Biochemist: A methionine lies on a helix of the target, an HMG box domain-containing protein from Acrobeloides nanus, and our binder is a nanobody that sits against it.

The target sequence is: MVRVKFVATNKNDSSTPGTSQLKLISKKPLPPKGAYKYWYDEHYKENFQHAQMIRKTKDNWDAYFAKRCQHLYERLKPEEKAKYKKLAEDDMARFLKEHAAFQKEQEQKEQDITNTEKNE

The starting nanobody, numbered sequentially rather than by an antibody scheme, is: QVQLVETGGGLVQPGGSLRLSCTASGFTISKYFMTWYRQAPGKQRELVAVIDSSGSTSNYTDSVRGRFTISRDNTKNMVYLQMNSLKPEDTAVYYCNVLNSNSWGQGTQVTVSS

Predicted complex (target, then binder):
Amino acid sequence: MVRVKFVATNKNDSSTPGTSQLKLISKKPLPPKGAYKYWYDEHYKENFQHAQMIRKTKDNWDAYFAKRCQHLYERLKPEEKAKYKKLAEDDMARFLKEHAAFQKEQEQKEQDITNTEKNE
Amino acid sequence: QVQLVETGGGLVQPGGSLRLSCTASGFTISKYFMTWYRQAPGKQRELVAVIDSSGSTSNYTDSVRGRFTISRDNTKNMVYLQMNSLKPEDTAVYYCNVLNSNSWGQGTQVTVSS
Repeated sequence: MVRVKFVATNKNDSSTPGTSQLKLISKKPLPPKGAYKYWYDEHYKENFQHAQMIRKTKDNWDAYFAKRCQHLYERLKPEEKAKYKKLAEDDMARFLKEHAAFQKEQEQKEQDITNTEKNE
Repeated sequence: QVQLVETGGGLVQPGGSLRLSCTASGFTISKYFMTWYRQAPGKQRELVAVIDSSGSTSNYTDSVRGRFTISRDNTKNMVYLQMNSLKPEDTAVYYCNVLNSNSWGQGTQVTVSS
């Protein structure tokens, strides 16, 4: 499995799982998926089975499987890749829209805090 | 030591161009989505552009679409932002980052002024 790590988030940012289920208003947007990840997920079971038929040992399996999948993806015809490129483009557009909405909500929260004055 | 260093900022007139560079060290960028953000004085840092790990797919906020181009060179461990048709409202400190990272570099100042 090729991992798209979002190591840039300082940890799992879901500090309150119940918040994501109980309150959907201020959700941090999910990262976009790339074309390779869309293809990888769709073909995972088939590719895993075929790799097992070729390589019997488990030594360095993760590296072997990742390299094999990348090679298979690179060999796809352009029209086959186009489906996954379109999915990736749509998801990146989704991410930008959600990120903008999330940013506005954070700005409004900061403004509301600043505007909360006491009659004291 | 993991580090992203932005360079290429400067003072330009409206309508001018600049090319920003981002050099990564201590890790390889080839598996990550990369971004440019900018922060104008008194404003929150805002996303400007995003590019996928291979460089095949990118997108932009509406305010820069058609004027800015994000690109990457994974063999040099670098990300770029080509900025054309610059406007005064583009004045900001520009930051390169891995998508969803909260760890920011110094950034590079871009000032667009007549």

How do they meet?

Structural biologist: These structures and binding changes all come from computation, not observation. That methionine, Met92, contacts the nanobody's Phe33 in CDR1 and Val50, Thr57 and Asn59 in CDR2. Leu99 in CDR3 rests against the target's Pro32 and Phe95. From the framework, Leu47 meets the target's Leu96 and His99, while Tyr37, Gln44 and the Arg45 backbone hydrogen-bond to its His99, Glu110 and Gln103, respectively.

Biochemist: Call the best design so far the parent. What do the nanobody mutations V50A and L99V do together?

Structural biologist: Predicted binding is greatly reduced. The parent's Val50 covers the target's Met92 and Leu96, and alanine may be too short to do that. But both side chains shrink and the variant has no reliable pose, so this pair alone cannot separate their effects.

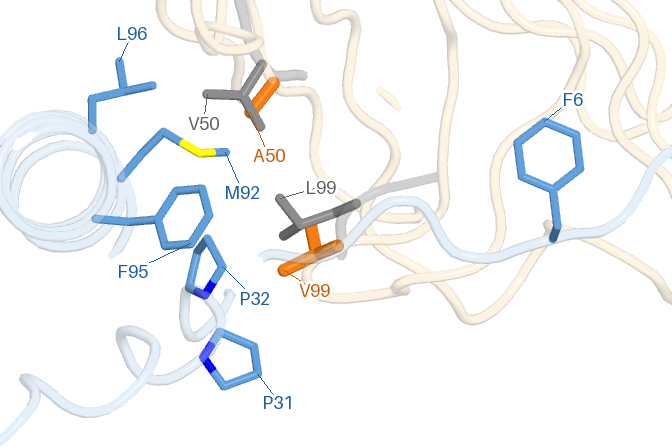
V50A and L99V are shown near the target's Pro32, Met92, Phe95 and Leu96, with old side chains gray, new ones orange and target residues blue. Here and below, any dashes link polar atoms that lie close in one sampled model; the text counts only contacts that most of the models share.

Biochemist: And S56G with L99F?

Structural biologist: Again, predicted binding is sharply reduced. The binder's Ser56 only grazes the target's Lys85. Glycine could loosen CDR2, or a rigid phenyl ring could fit poorly beside the target's Pro32 and Phe95. With the placement uncertain, both are guesses.

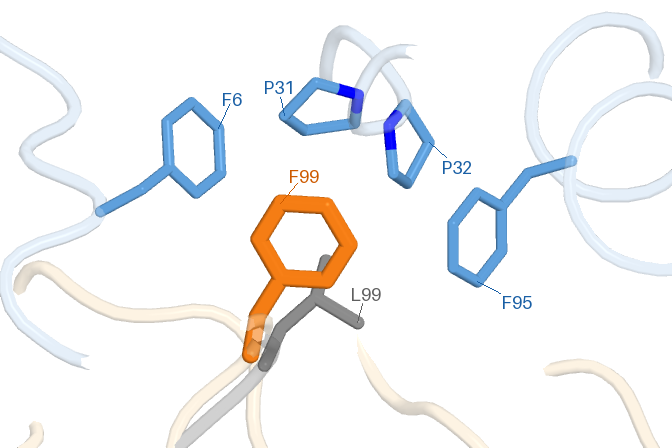
L99F, laid onto the parent's pose, appears with the target's Pro31, Pro32 and Phe95.

Biochemist: What about S58T in CDR2 and N102P in CDR3?

Structural biologist: They bring a large reduction in predicted binding, with no dependable pose. The binder's Ser58 just brushes the target's Met92 and its Asn102 makes no lasting contact, so the contacts don't explain this. Proline might distort the loop's backbone.

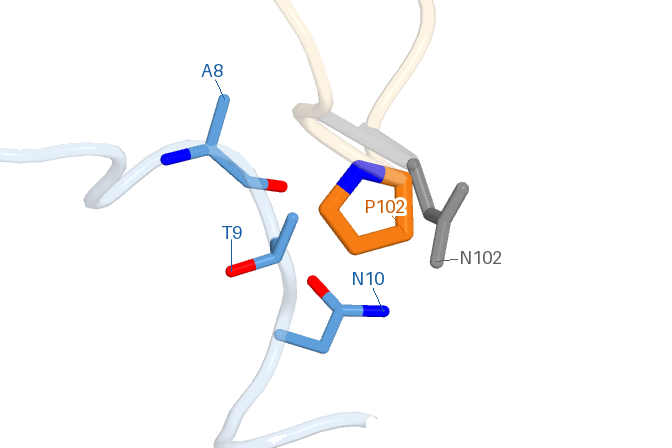
N102P, overlaid on the parent's pose, is drawn with the target's Ala8, Thr9 and Asn10.

Biochemist: How does F33V with L99W fare?

Structural biologist: Predicted binding is reduced, though less severely. The parent's Phe33 spans the target's Pro32 and Met92, linking a loop to the helix. Valine has less reach, while tryptophan adds bulk nearby, but the model cannot place this variant confidently enough to say which matters.

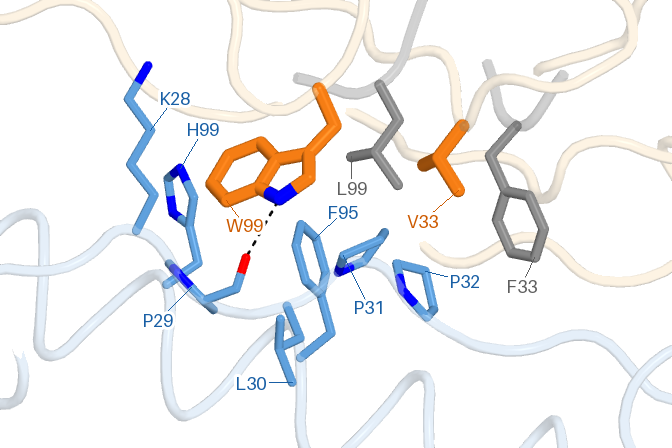
F33V and L99W are shown with the target's Pro31, Pro32, Phe95 and His99.

Biochemist: Next, N59E with V98I?

Structural biologist: For these, predicted binding is heavily reduced, and no clear pose emerges. The binder's Asn59 lies against the target's Met92 and Leu96, where a charge could be costly to bury. Its Val98 has no persistent target contact here, though isoleucine might disturb CDR3.

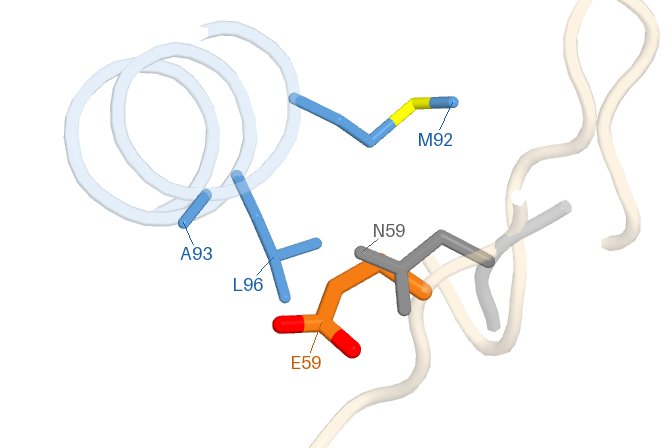
N59E appears beside the target's Met92, Ala93 and Leu96.

Biochemist: Suppose we combine F33I and L99E.

Structural biologist: Then predicted binding is much reduced, with the arrangement unresolved. Both original side chains touch the target's Pro32. Isoleucine lacks the broad aromatic face, and glutamate brings charge to a nonpolar patch, so either could be responsible.

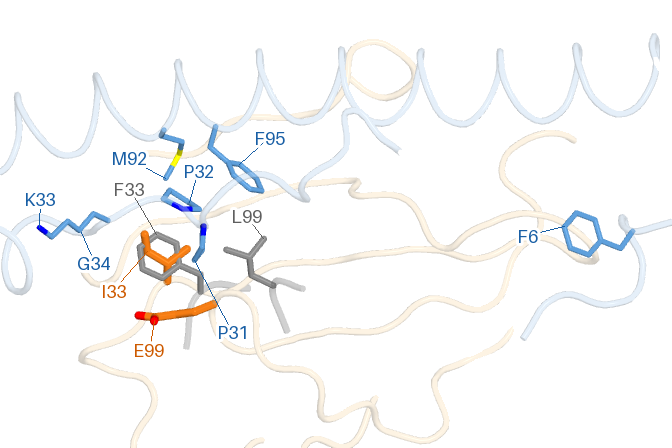
F33I and L99E are drawn with the target's Pro32, Gly34, Met92 and Phe95.

Biochemist: And F33H with N100D?

Structural biologist: Predicted binding is strongly reduced here too. Histidine keeps a ring but is more polar, which may suit the target's Pro32 and Met92 poorly. The parent's Asn100 skims the target's Lys28 and Pro31. Aspartate could in principle pair with that lysine, but no trustworthy pose supports it.

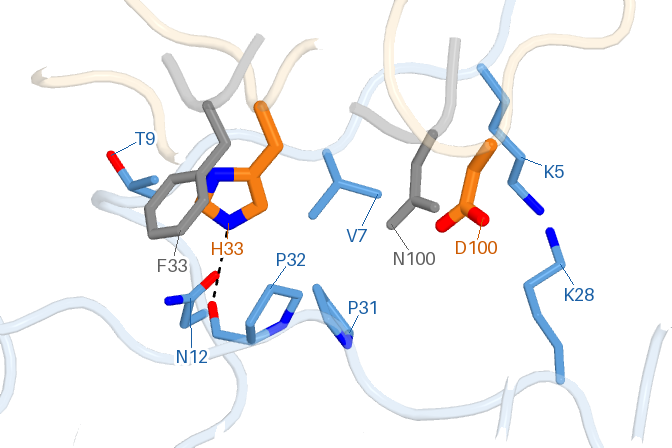
F33H and N100D are shown with the target's Lys28, Pro31 and Pro32.

Biochemist: What happens with N59F and V98M?

Structural biologist: The reduction in predicted binding is large, and the docking is uncertain. Phenylalanine seems chemically suited to the target's Met92 and Leu96, but may not fit the space the binder's Asn59 occupies. The methionine in CDR3 could equally be responsible.

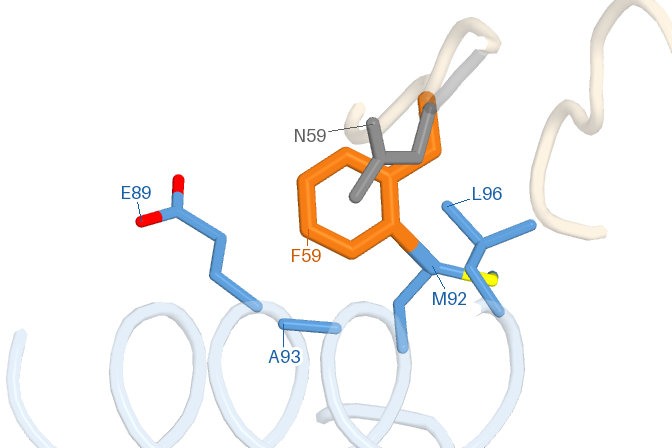
N59F appears with the target's Glu89, Met92, Ala93 and Leu96.

Biochemist: What of V50D and D52S, both in CDR2?

Structural biologist: Predicted binding is drastically reduced, without a settled pose. The binder's Asp52 only fringes the target's Met92, whereas Val50 lies against both Met92 and Leu96. I suspect the charge introduced at that greasy spot, though it isn't tested alone.

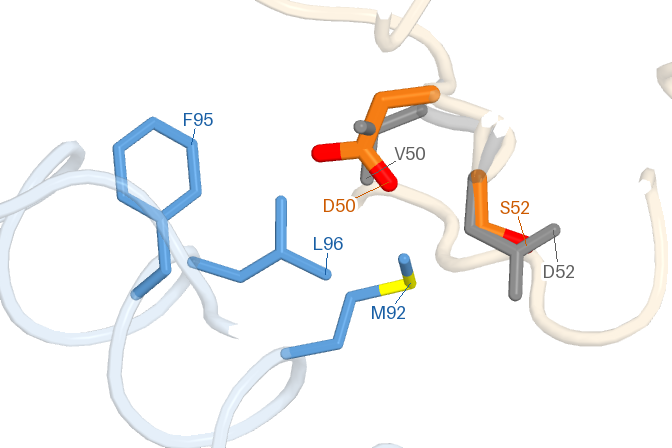
V50D and D52S, laid onto the parent's pose, are drawn with the target's Met92, Phe95 and Leu96.

Biochemist: And F33H paired with L99E?

Structural biologist: That also leaves predicted binding greatly reduced. Both nonpolar partners of the target's Pro32 become more polar, plausibly weakening the packing there, although the new contacts cannot be read reliably. The starting design remains the parent.

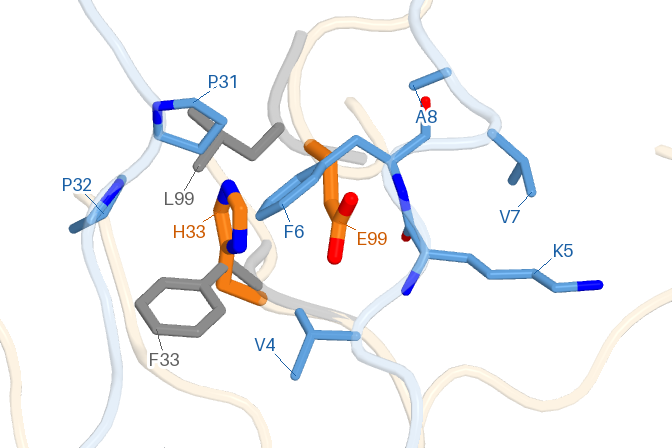
F33H and L99E, overlaid on the parent's pose, appear with the target's Phe6, Pro31 and Pro32.

Biochemist: What does L99V do by itself?

Structural biologist: Predicted binding is improved, and this variant becomes the parent. Valine keeps the contact with the target's Phe95 and trades Pro32 for Pro31 as the pose shifts. The binder's Thr57 now reaches the target's Ala88, its Asn59 hydrogen-bonds to the Glu89 backbone, and its Asn100 backbone bonds to Lys28, although Gln44 loses its bond to the target's Glu110. The shorter side chain seems to let the nanobody settle differently. This also points to V50A as the liability in the first variant.

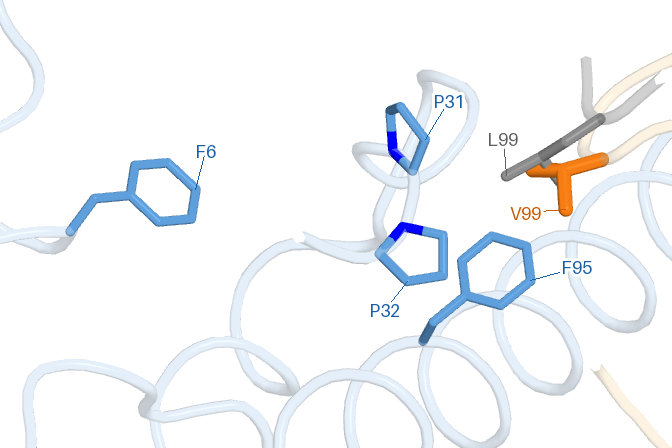
L99V is shown with the target's Phe6, Pro31, Pro32 and Phe95.

Biochemist: On that parent, what about S53N and N100Y?

Structural biologist: With these, predicted binding is improved again, and both carry forward. The binder's residue 53 makes no stable target contact before or after. Tyr100 gives up the backbone bond to the target's Lys28 but keeps a hydrogen bond to the Pro29 backbone, and spreads across Lys28, Pro29, Phe95 and His99. Meanwhile the binder's Tyr37 leaves the target's His99, and its Asn59 leaves Leu96. A broad ring bridging loop and helix is the likelier source of the gain, though it isn't isolated.

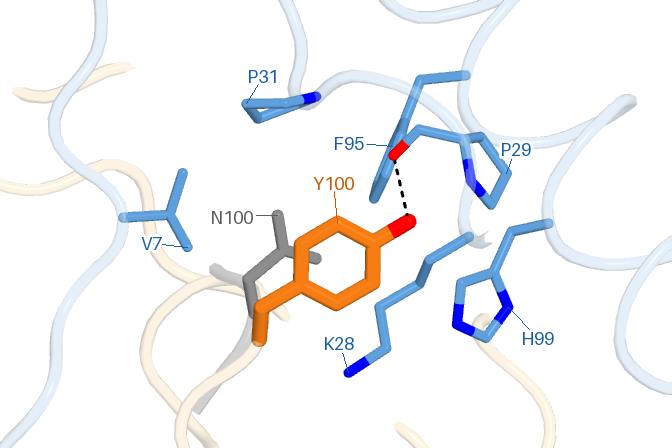
N100Y, with the old binder laid onto the new pose, is drawn with the target's Lys28, Pro29, Phe95 and His99.

Biochemist: Then T57I with S101G?

Structural biologist: The pair gives improved predicted binding and makes the new parent. Ile57 keeps the target's Glu89 and Met92 and exchanges Ala88 for Lys85, perhaps because it suits the hydrocarbon stretches of those long side chains. Gly101 lightly touches the target's Phe6, where serine had no regular contact. The binder's Tyr100 adds the target's Pro31. Its Asn59 regains Leu96 but loses Ala93 and the bond to Glu89, and its Thr61 loses Leu96. Either mutation could drive the gain.

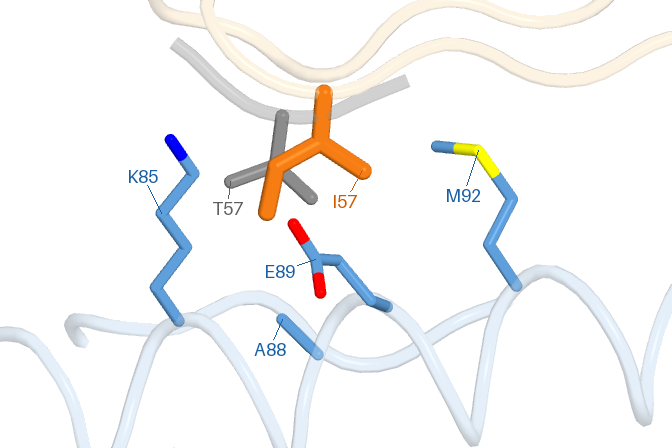
T57I appears with the target's Lys85, Ala88, Glu89 and Met92.

Biochemist: How about Y32L in CDR1 and S58Y?

Structural biologist: Predicted binding is steeply reduced, and the pose becomes unreliable. The parent's Tyr32 leans on the target's Phe6, an aromatic pairing that leucine cannot reproduce. A tyrosine replacing the binder's Ser58, at the edge of the target's Met92, might also disturb CDR2.

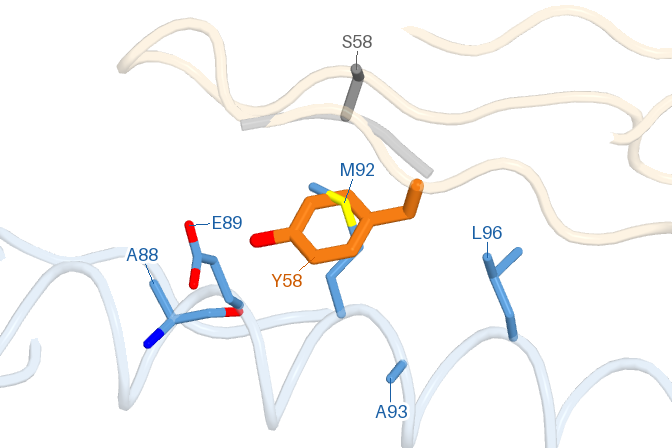
S58Y, laid onto the parent's pose, is shown with the target's Glu89, Met92 and Leu96.

Biochemist: And F33S with S58T?

Structural biologist: Here predicted binding is greatly reduced. In this parent, Phe33 covers the target's Pro32, Gly34 and Met92, and serine holds none of them. Thr58 grazes the target's Met92 just as serine does. The lost ring is the obvious suspect, but S58T also appears in an earlier variant that fares badly, so it may contribute.

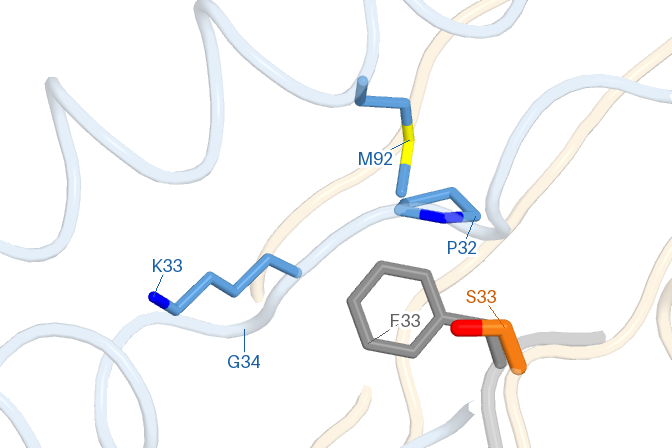
F33S is drawn with the target's Pro32, Lys33, Gly34 and Met92.

Biochemist: What do S56D and V99Y give?

Structural biologist: Reduced predicted binding, despite new polar contacts. The binder's Asp56 forms a salt bridge with the target's Lys85, which serine hardly reaches. Tyr99 keeps the target's Pro31 and Phe95 and adds packing and a hydrogen bond with His99. However, it loses Pro32, which valine touches in this parent, the pose shifts, and the binder's Tyr100 comes off Phe95. The larger ring may displace its neighbor, and an exposed salt bridge often contributes little.

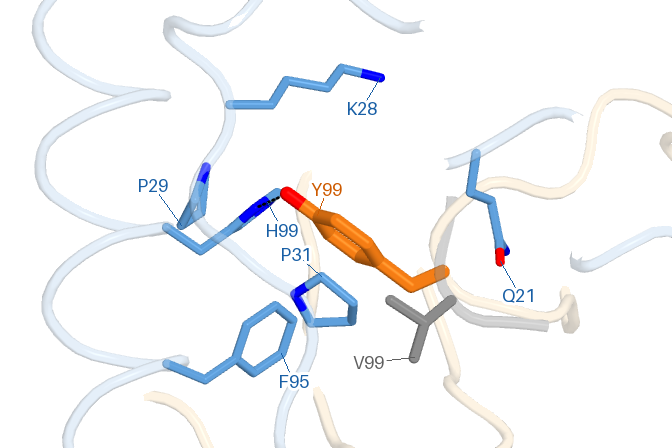
V99Y, with the old binder laid onto the new pose, appears with the target's Pro31, Phe95 and His99.

Biochemist: And V50T with N59I?

Structural biologist: Predicted binding is reduced by a wide margin. Thr50 keeps the target's Met92 but loses Leu96. Ile59 retains both and adds Ala93, and the binder's Asp52 now rests on Met92. Threonine is about valine's size, so its hydroxyl may be unwelcome in this nonpolar patch, though isoleucine could share the blame.

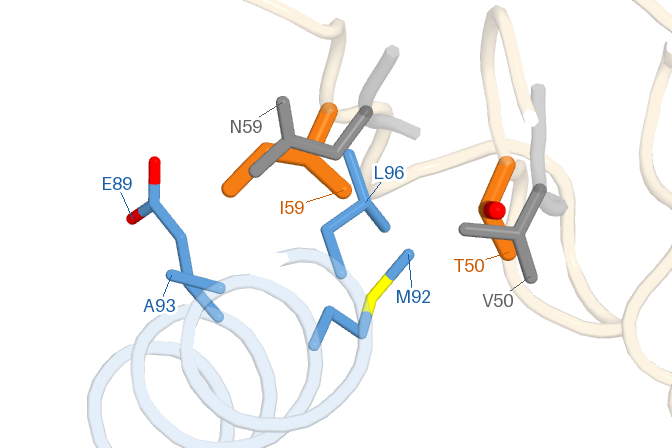
V50T and N59I are shown with the target's Met92, Ala93 and Leu96.

Biochemist: Which design is best overall?

Structural biologist: The one carrying S53N, T57I, L99V, N100Y and S101G. Its predicted binding is greatly improved over the start, and its interface is modelled with confidence.

Its sequence is: QVQLVETGGGLVQPGGSLRLSCTASGFTISKYFMTWYRQAPGKQRELVAVIDNSGSISNYTDSVRGRFTISRDNTKNMVYLQMNSLKPEDTAVYYCNVVYGNSWGQGTQVTVSS

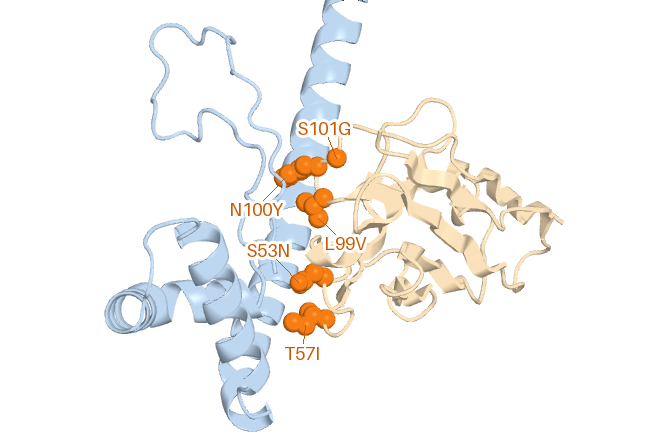
The final complex has the target in pale blue, the binder in pale orange and the side chains that differ from the start as orange spheres.

Biochemist: So what does this target want from a binder?

Structural biologist: The predictions favor mostly nonpolar coverage of its Met92, Phe95 and Leu96 and the adjoining proline-rich loop. On the binder, that means aromatic Phe33 bridging loop and helix, hydrophobic Val50 and Ile57 along the helix, and compact, neutral Asn59 beside them. In CDR3, they favor a small branched Val99 next to a broad Tyr100 that also hydrogen-bonds to the target's backbone. The binder's Tyr32 and Val98 meet the target's Phe6, while framework Leu47 adds packing and Gln44 and Arg45 supply hydrogen bonds farther along the helix.

They disfavor losing the phenyl ring at binder position 33, shrinking 50 or making it polar, putting bulk or charge at 59 or 99, and trading nonpolar packing for extra polar contacts. Only L99V is tested alone, so the other preferences are inferences from paired mutations.